Side-chain swaps in a minibinder against a ChrR cupin-like domain

The starting design is a 72-residue minibinder with a leading loop and three helices, set against a ChrR cupin-like domain-containing protein from Pseudomonadota.

Target: MSVSTQLSLPDGLQGPPADIEWTPLREGVVAAWLYRDPDGGPAAAYLRYEPGARVPAHRHPGAEHIIVLAGEQEDEYGRYPSGSVIVNPPGSCHSVLSRTGCLVLIIWAQQVEFLESD

Starting binder: MKKKFKLPLFFEGLSKDEQKKEAEQSKKYLKELAKFLVKKFKKQGNKKFVKIIKEFAEVFMSQMNKLLKKLQ

The two are predicted to dock like this:
């Protein structure tokens, strides 16, 4: 018997494959890429934020769809606990903070324009 | 406040109807992107990634439809 404070996710979304490679994205954030178009087009990845990690303001040139799988993240528009879905439409900007740390699964129509330096 | 569609540039004067249109457009973007990714992963023979993307799209669409109902 289990007690849950969040809606359970399907098995395919419980976490990345065990052997997937994690690479640094920025301070406190690593990515496990499922797909990454070499010319900056579509991509899909799990991202993992350490507690307190931030992504500074950035622009989404294409749509970004996010499911929060564990933990919580927030931006200027709200706080998104596990089970949340987030849409960042083309042209949108925000910055992200995860006070608790989080695991998210993201698909991008077009990869974001990250800052060249932190 | 709660909506990812509300950005300063976009939304000087954005109505509830416009918010609904952006949400519907987001569903279209999701379907097209998921279809693309599924095709890529099927071509690679990566059944696990296919399942991940299909379940992502199903969960996302279910939650988006609930959100659209709340916007009425």
């Amino acid at each position: 018997m289990s007690v849950s404070t969040q809606l359970s996710l399907p098995d395919g979304l419980q976490g990345p494959p065990a052997d997937i490679e994690w690479t640094p994205l920025r301070e406190g954030v690593v990515a496990a890429w499922l797909y990454r178009d070499p010319d900056g087009g579509p991509a899909a990845a799990y991202l993992r934020y350490e507690p307190g990690a931030r992504v500074p303001a950035h622009r989404h040139p294409g749509a970004e769809h996010i499911i929060v799988l564990a933990g919580e993240q927030e931006d200027e528009y709200g706080r998104y606990p596990s089970g949340s879905v987030i849409v960042n439409p083309p042209g949108s900007c925000h910055s992200v903070l995860s006070r608790t740390g989080c695991l998210v699964l993201i698909i991008w129509a077009q990869q974001v324009e990250f800052l060249e330096s932190d | 406040m709660k909506k990812k569609f509300k950005l300063p540039l976009f939304f000087e004067g954005l109505s509830k109807d416009e918010q609904k249109k952006e949400a519907e457009q987001s569903k279209k973007y999701l379907k097209e992107l998921a279809k693309f990714l599924v095709k890529k992963f099927k071509k690679q023979g990566n059944k696990k990634f296919v399942k991940i993307i299909k379940e992502f799209a199903e969960v996302f669409m279910s939650q988006m439809n609930k959100l659209l109902k709340k916007l009425q």

The binder's second and third helices lie across the target's strands. From the third, Phe56 and Phe60 cover a largely nonpolar surface that includes target His65, Ile67, Val85, Val87, Leu105 and Ile107. From the second, Ser26 hydrogen-bonds to target His65, Leu33 rests against target Ile107, Trp108 and Ala109, and Phe36, Leu37, Lys40 and Phe41 gather around target Tyr35. Binder Phe10, in the first helix, meets target Pro89.

The structures and effects on binding described here are a prediction model's presumably reasonable guesses, and none has been measured. Each step makes one or more swaps in the binder and is compared with the parent sequence, meaning the best design up to that point.

1. What does Lys51Arg, in the third helix, do? Predicted affinity stays about the same. The lysine only grazes target Gly12, and the arginine brushes Gly12 and Asp11. Although arginine can pair with aspartate, such a glancing approach seems to add little. The starting design remains the parent sequence.

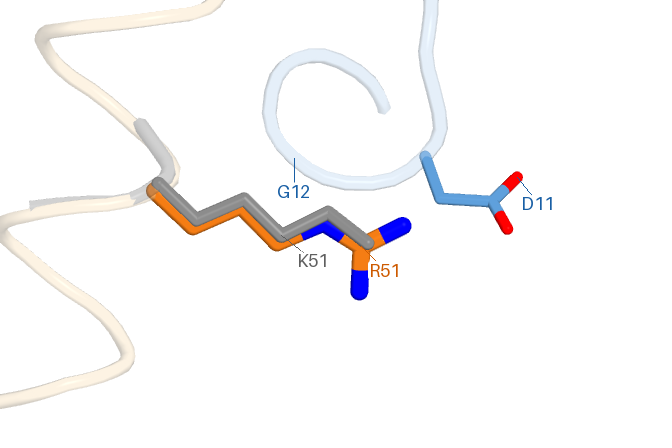
Lys51Arg beside target Asp11 and Gly12, with the old side chain in gray, the new one in orange and target residues in blue. The close-ups each come from a single predicted structure, whose polar contacts are dashed; the text follows the consensus of the predictions, so the two can differ.

2. How does the binder respond to Phe41Ile in the second helix, with Phe49Leu and Phe56His in the third? The modelled interaction gets much weaker, and the swaps are dropped. Ile41 still meets target Leu34 and Tyr35, but Leu49 no longer reaches target Ile20, and His56 loses target Ile66. The pose shifts, and binder Glu55 gives up its hydrogen bond to the backbone of target Gly12. A polar histidine beside target Ile67, Leu105 and Ile107 is a plausible cause, though the three swaps cannot be separated.

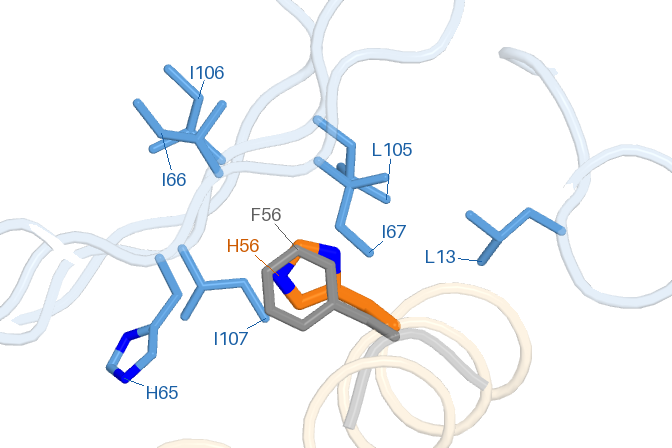
Phe56His among target residues including His65, Ile66, Ile67, Leu105 and Ile107.

3. What follows from Lys2Ala in the leading loop, plus Ser26Ala and Leu30Tyr in the second helix? Predicted affinity falls sharply, so the parent sequence stands. Ala2 loses only a faint touch on target Tyr77. Ala26, which has no hydroxyl, loses serine's hydrogen bonds to target His65 and its contact with target Val87. Tyr30 keeps His65 and reaches target Ile107, but the binder moves and its Phe60 leaves target Ile66 and Ile67. Lost hydrogen bonding, added bulk or both could be responsible.

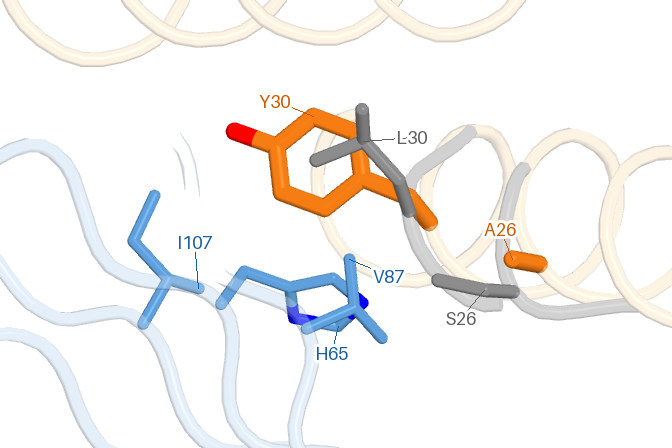
Leu30Tyr and Ser26Ala near target His65, Val87 and Ile107.

4. Does Lys4Thr, in the leading loop, make a difference? Hardly any shows in predicted affinity, and it is not kept. Neither side chain makes lasting contact with the target. The pose shifts and binder Leu33 picks up target Pro42, with no evident benefit.

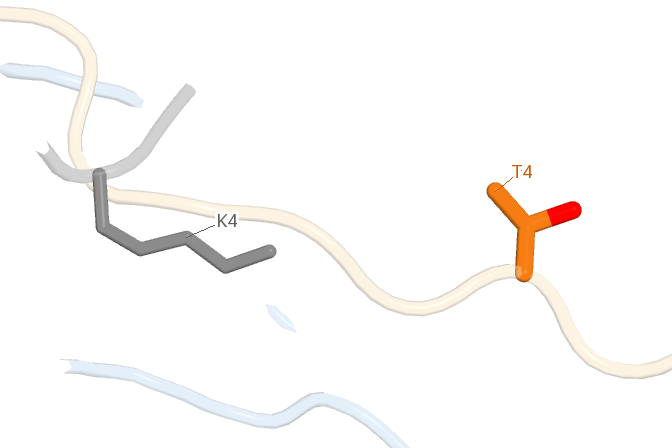
Lys4Thr, with the old binder laid onto the new pose and no target residue near enough to draw.

5. What happens with Ser26Trp, Leu30Tyr and Leu33Tyr, all in the second helix? The modelled interaction becomes far weaker, and the set is discarded. No reliable pose emerges, so the new contacts are unknown. The original residues face target His65, Val87 and the stretch from Ile107 to Ala109, and three larger aromatic side chains may simply not fit there.

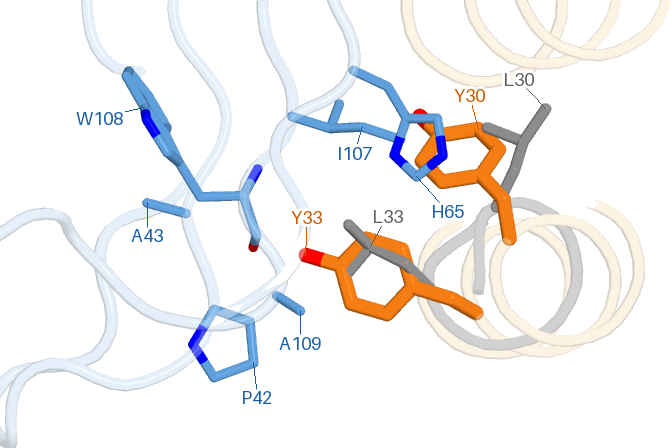
Leu33Tyr and Leu30Tyr laid onto the earlier design's pose, near target His65, Ile107, Trp108 and Ala109.

6. What comes of Lys3Glu and Leu7Asp in the leading loop, with Lys48Arg in the third helix? Predicted affinity holds roughly level despite a shift in pose, and the parent sequence stays. Position 3 is clear of the target before and after, Asp7 loses leucine's light touch on target Tyr77, and Arg48 lies against target Pro17 as the lysine does. The new negative charges apparently have little to attract or repel.

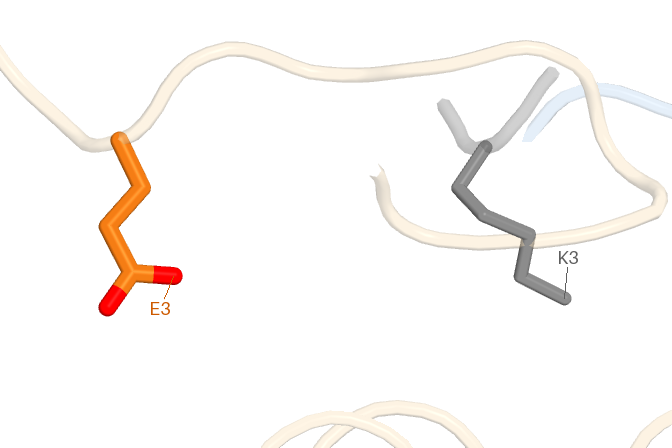
Lys3Glu, with the old binder laid onto the new pose and no target residue within drawing range.

7. How does Lys6Ile, in the same loop, fare? The modelled interaction is about as strong as before, and the swap is left behind. A backbone hydrogen bond between Lys6 and target Tyr77 disappears, and the isoleucine finds no steady partner. Binder Ser26 also loses its backbone bond to target His65, and binder Phe60 slips off target Ile66 and Ile67. The contacts do not explain why these losses cost so little.

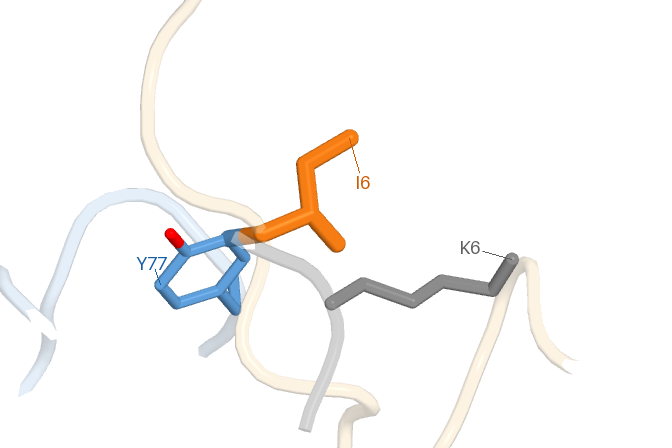
Lys6Ile near target Tyr77.

8. What is the effect of Lys2Leu, near the start of the chain? There is no clear change in predicted affinity, so Lys2 stays. The lysine skims target Tyr77, while the leucine settles against nothing. A nonpolar side chain generally needs a surface to bury itself against before it can help.

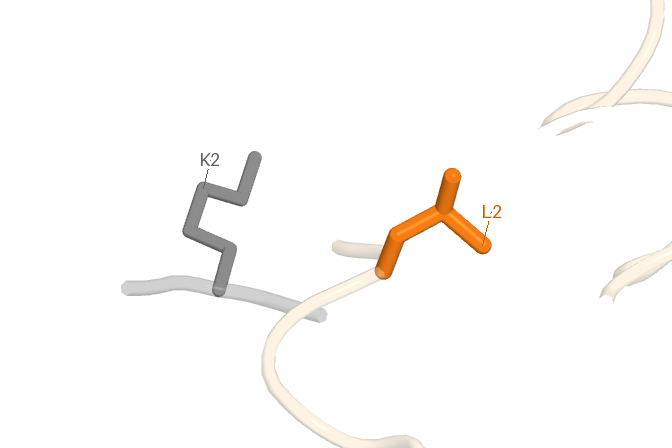
Lys2Leu, with the old binder laid onto the new pose and no target residue close enough to show.

9. What about Lys4Tyr in the loop, together with Lys48Ile and Phe56Met in the third helix? Predicted affinity falls, and none is carried forward. Tyr4 only brushes target Ser4, Thr5 and Gln6, and Ile48 has a looser hold on target Pro17 than the lysine. Met56 keeps all of phenylalanine's partners and adds target Ile106, while the pose shifts and binder Val59 leaves target Leu13. A flexible chain may fill this site less well than a flat ring, but the companion swaps leave that uncertain.

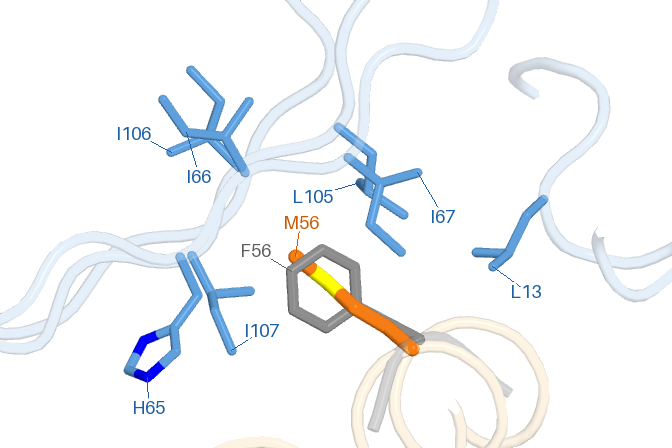
Phe56Met among target residues including His65, Ile67, Leu105, Ile106 and Ile107.

10. Does Leu7Phe, in the leading loop, alter anything? The modelled interaction is essentially unchanged, and the swap is set aside. Leucine's slight contact with target Tyr77 goes, and the ring forms no stable replacement. As with aspartate in step 6, the side chain here seems to matter little in this pose.

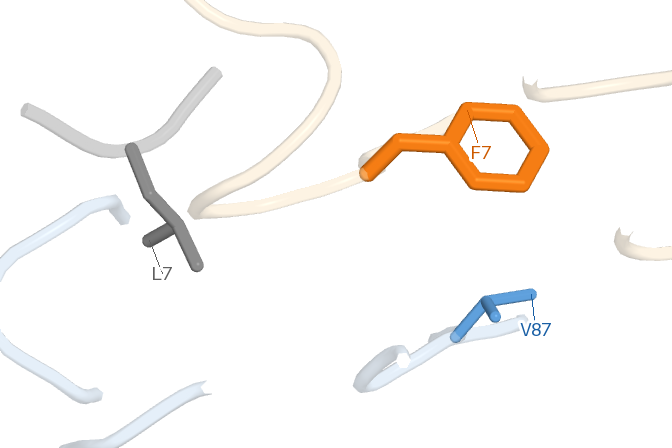
Leu7Phe near target Val87, with the old binder laid onto the new pose.

11. What does Phe36Leu do in the second helix? Predicted affinity remains about where it was, and the parent sequence keeps Phe36. The ring lies against target Tyr35 and Pro42, whereas leucine holds only Pro42. Binder Lys40 gains a hydrogen bond to Tyr35, which may offset the loss. An aromatic ring appears optional here.

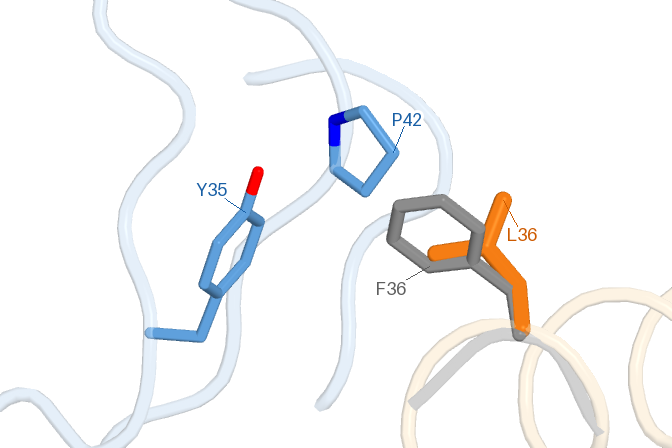
Phe36Leu beside target Tyr35 and Pro42.

12. How does Met1Gln, at the tip of the chain, turn out? It leaves the modelled interaction much as it is and is not adopted. Neither residue engages the target steadily, so the move from nonpolar to polar probably goes unfelt.

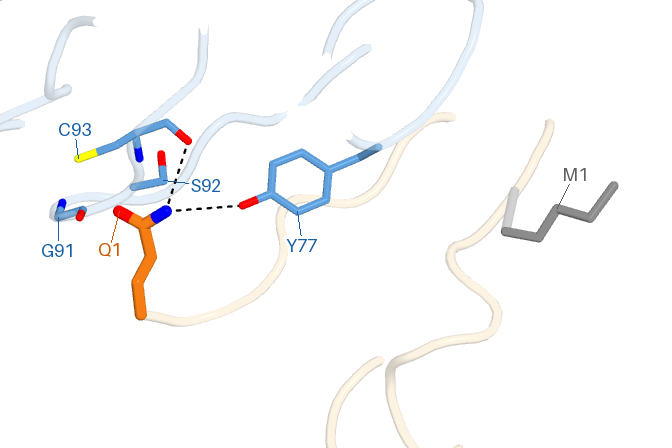
Met1Gln near target Tyr77, Gly91, Ser92 and Cys93, with the old binder laid onto the new pose.

13. What happens when Phe56Ala is made alone in the third helix? The modelled interaction gets weaker, so Phe56 stays. Phenylalanine presses against target His65, Ile66, Ile67, Leu105 and Ile107, while alanine's methyl group only grazes Leu13, Ile67, Leu105 and Ile107. Binder Leu37 loses target Ile107 as well, though binder Ile53 gains it. This single swap isolates position 56, and with steps 2 and 9 it suggests that the site favors a large nonpolar ring.

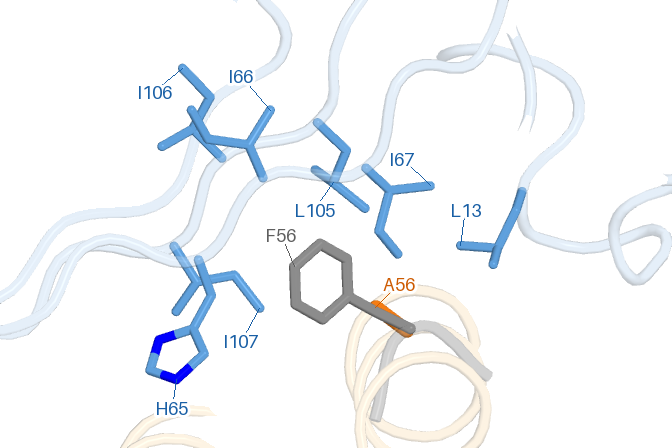
Phe56Ala facing target residues including Leu13, His65, Ile67, Leu105 and Ile107.

14. What does Lys4Pro bring to the leading loop? Predicted affinity scarcely moves, and the parent sequence is retained. Proline restricts the backbone, but its only gain over the unengaged lysine is a faint contact with target Cys93.

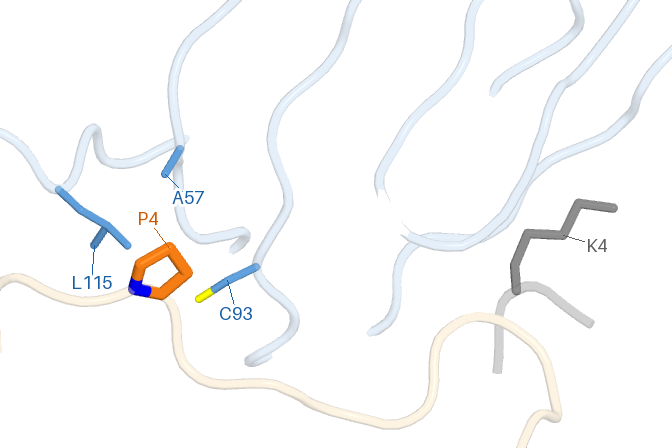
Lys4Pro near target Ala57, Cys93 and Leu115, with the old binder laid onto the new pose.

15. And Lys4Val, at the same position? The modelled interaction keeps about the same strength, and valine is passed over. It lightly touches target Tyr77, while binder Phe60 loses target Ile66 and Ile67. Threonine, proline and valine all make little difference, which suggests a tolerant position.

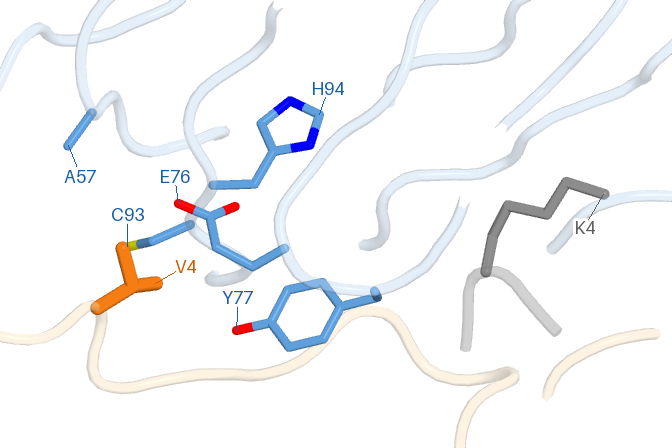
Lys4Val near target Glu76, Tyr77, Cys93 and His94, with the old binder laid onto the new pose.

16. What results from Lys3Trp, Lys4Ala and Lys6Phe together in the loop? Predicted affinity is about unchanged, and the swaps are not taken up. Trp3, replacing an unengaged lysine, nestles against target Leu9, Leu13, Ile67, Gly83 and Val85. Phe6 gives up the bond to target Tyr77 and meets target Tyr80, Ser84 and Ile86. Like an added strand, the loop forms backbone hydrogen bonds from Ala4 to target Gly83 and Val85, and from Phe6 to target Val85 and Val87. Why so much new contact brings no gain is unclear.

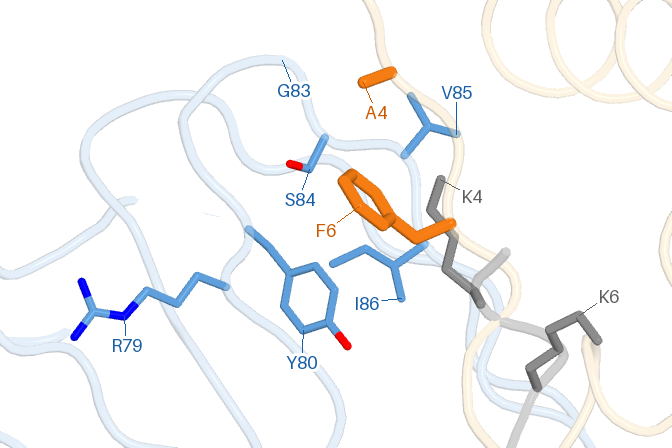
Lys6Phe and Lys4Ala along target Tyr80, Gly83, Ser84, Val85 and Ile86, with the old binder laid onto the new pose.

17. How do Phe10Leu, Phe36Gln and Phe49Leu, one in each helix, affect the design? Predicted affinity drops, and the parent sequence is kept. Leu10 still meets target Pro89, but Gln36 loses target Tyr35 and Pro42, and Leu49 again misses target Ile20. In the shifted pose, binder Leu37 leaves target Ile107 and binder Phe41 leaves target Leu34. Since leucine is tolerated at 36, glutamine's polarity may be at fault, as may the shorter reach at 49.

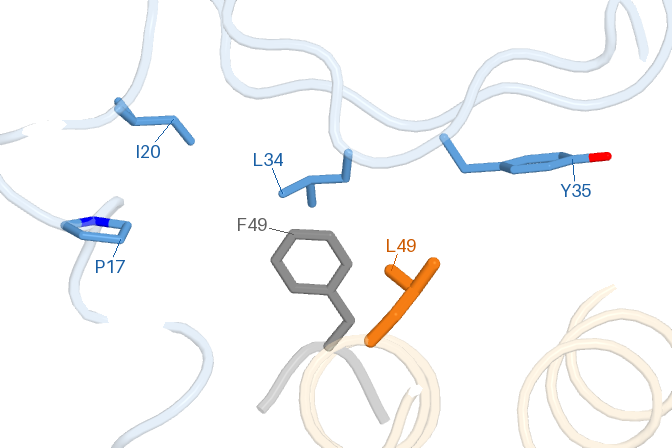
Phe49Leu near target Pro17, Ile20, Leu34 and Tyr35.

18. What do Phe5Leu in the loop, Leu33Ala in the second helix and Met64Tyr in the third do together? The modelled interaction gets stronger, and this becomes the parent sequence. Leu5 loses a marginal contact with target Val87, and Ala33 keeps target Ala109 while releasing Ile107 and Trp108. Where Met64 only skims target Val87, Tyr64 lies against target His65 and hydrogen-bonds to it. As the pose shifts, binder Leu30 and Ile53 reach target Ile107 and binder Phe56 gains target Ile106, although binder Ser26 loses Val87 and its backbone bond to His65. The tyrosine may anchor the binder while the alanine lets it reseat, but no swap can be credited alone.

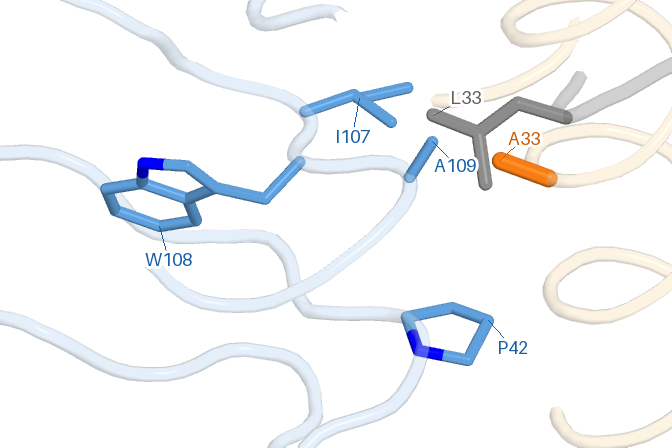
Leu33Ala beside target Pro42, Ile107, Trp108 and Ala109.

19. What does Leu9Ala, in the first helix, do to this parent sequence? Predicted affinity rises, and the swap is kept. Leucine has no steady target contact, whereas alanine sits against target Tyr77. Binder Leu5 now meets target Val87, and binder Lys6 lies against target Val85 and bonds to it backbone to backbone. The smaller side chain plausibly lets the first helix and the loop settle closer.

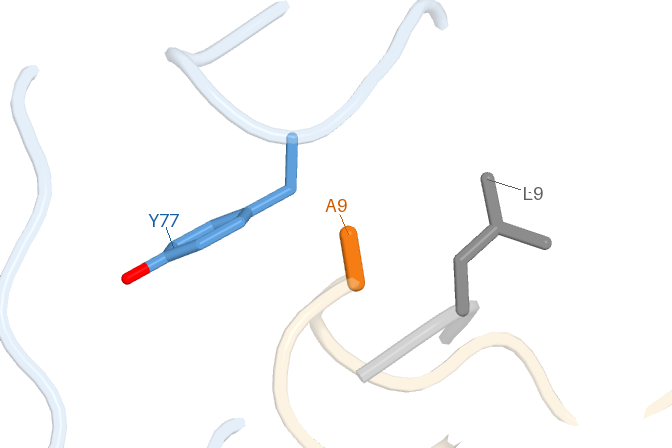
Leu9Ala beside target Tyr77.

The best design overall carries Phe5Leu, Leu9Ala, Leu33Ala and Met64Tyr. Its predicted affinity is higher than that of the starting design, and its interface is modelled with confidence.

Final binder: MKKKLKLPAFFEGLSKDEQKKEAEQSKKYLKEAAKFLVKKFKKQGNKKFVKIIKEFAEVFMSQYNKLLKKLQ

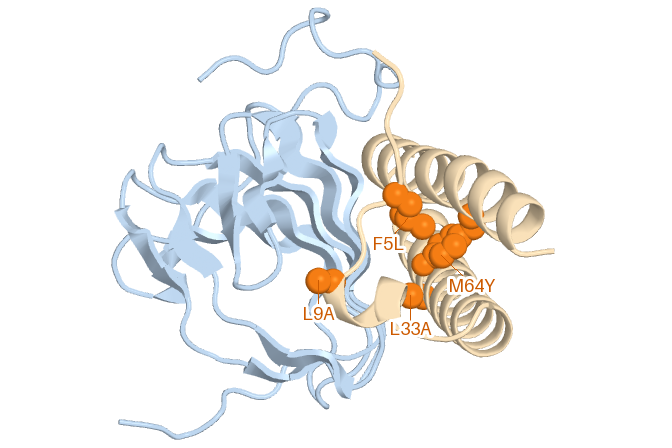
The whole final complex, with the target in pale blue, the binder in pale orange and side chains that differ from the start as orange spheres.

For this target, the predictions favor a nonpolar core over the strands bearing His65, Ile67, Val85, Leu105 and Ile107. A large ring at binder position 56 has the most direct support. Binder Phe60, Val59, Leu37 and Ile53 complete the core, though none is varied here. Around target Leu34 and Tyr35, the favored design keeps phenylalanine at binder positions 41 and 49, with phenylalanine or leucine serving at 36.

At the edges, the predictions favor alanine at binder position 9, with the loop's backbone paired to target Val85 and Val87. They also favor a tyrosine at 64 that hydrogen-bonds to target His65 and a small residue at 33, with the caution that these arrive together, alongside Leu5.

They disfavor shrinking binder position 56. Less certainly, because the swaps come in groups, they disfavor polar residues at 36 or 56, leucine at 49, replacing Ser26, and large aromatic side chains at 30 and 33. Swaps among the first few loop residues or at 51 offer little predicted gain in the starting pose, even when they add contacts.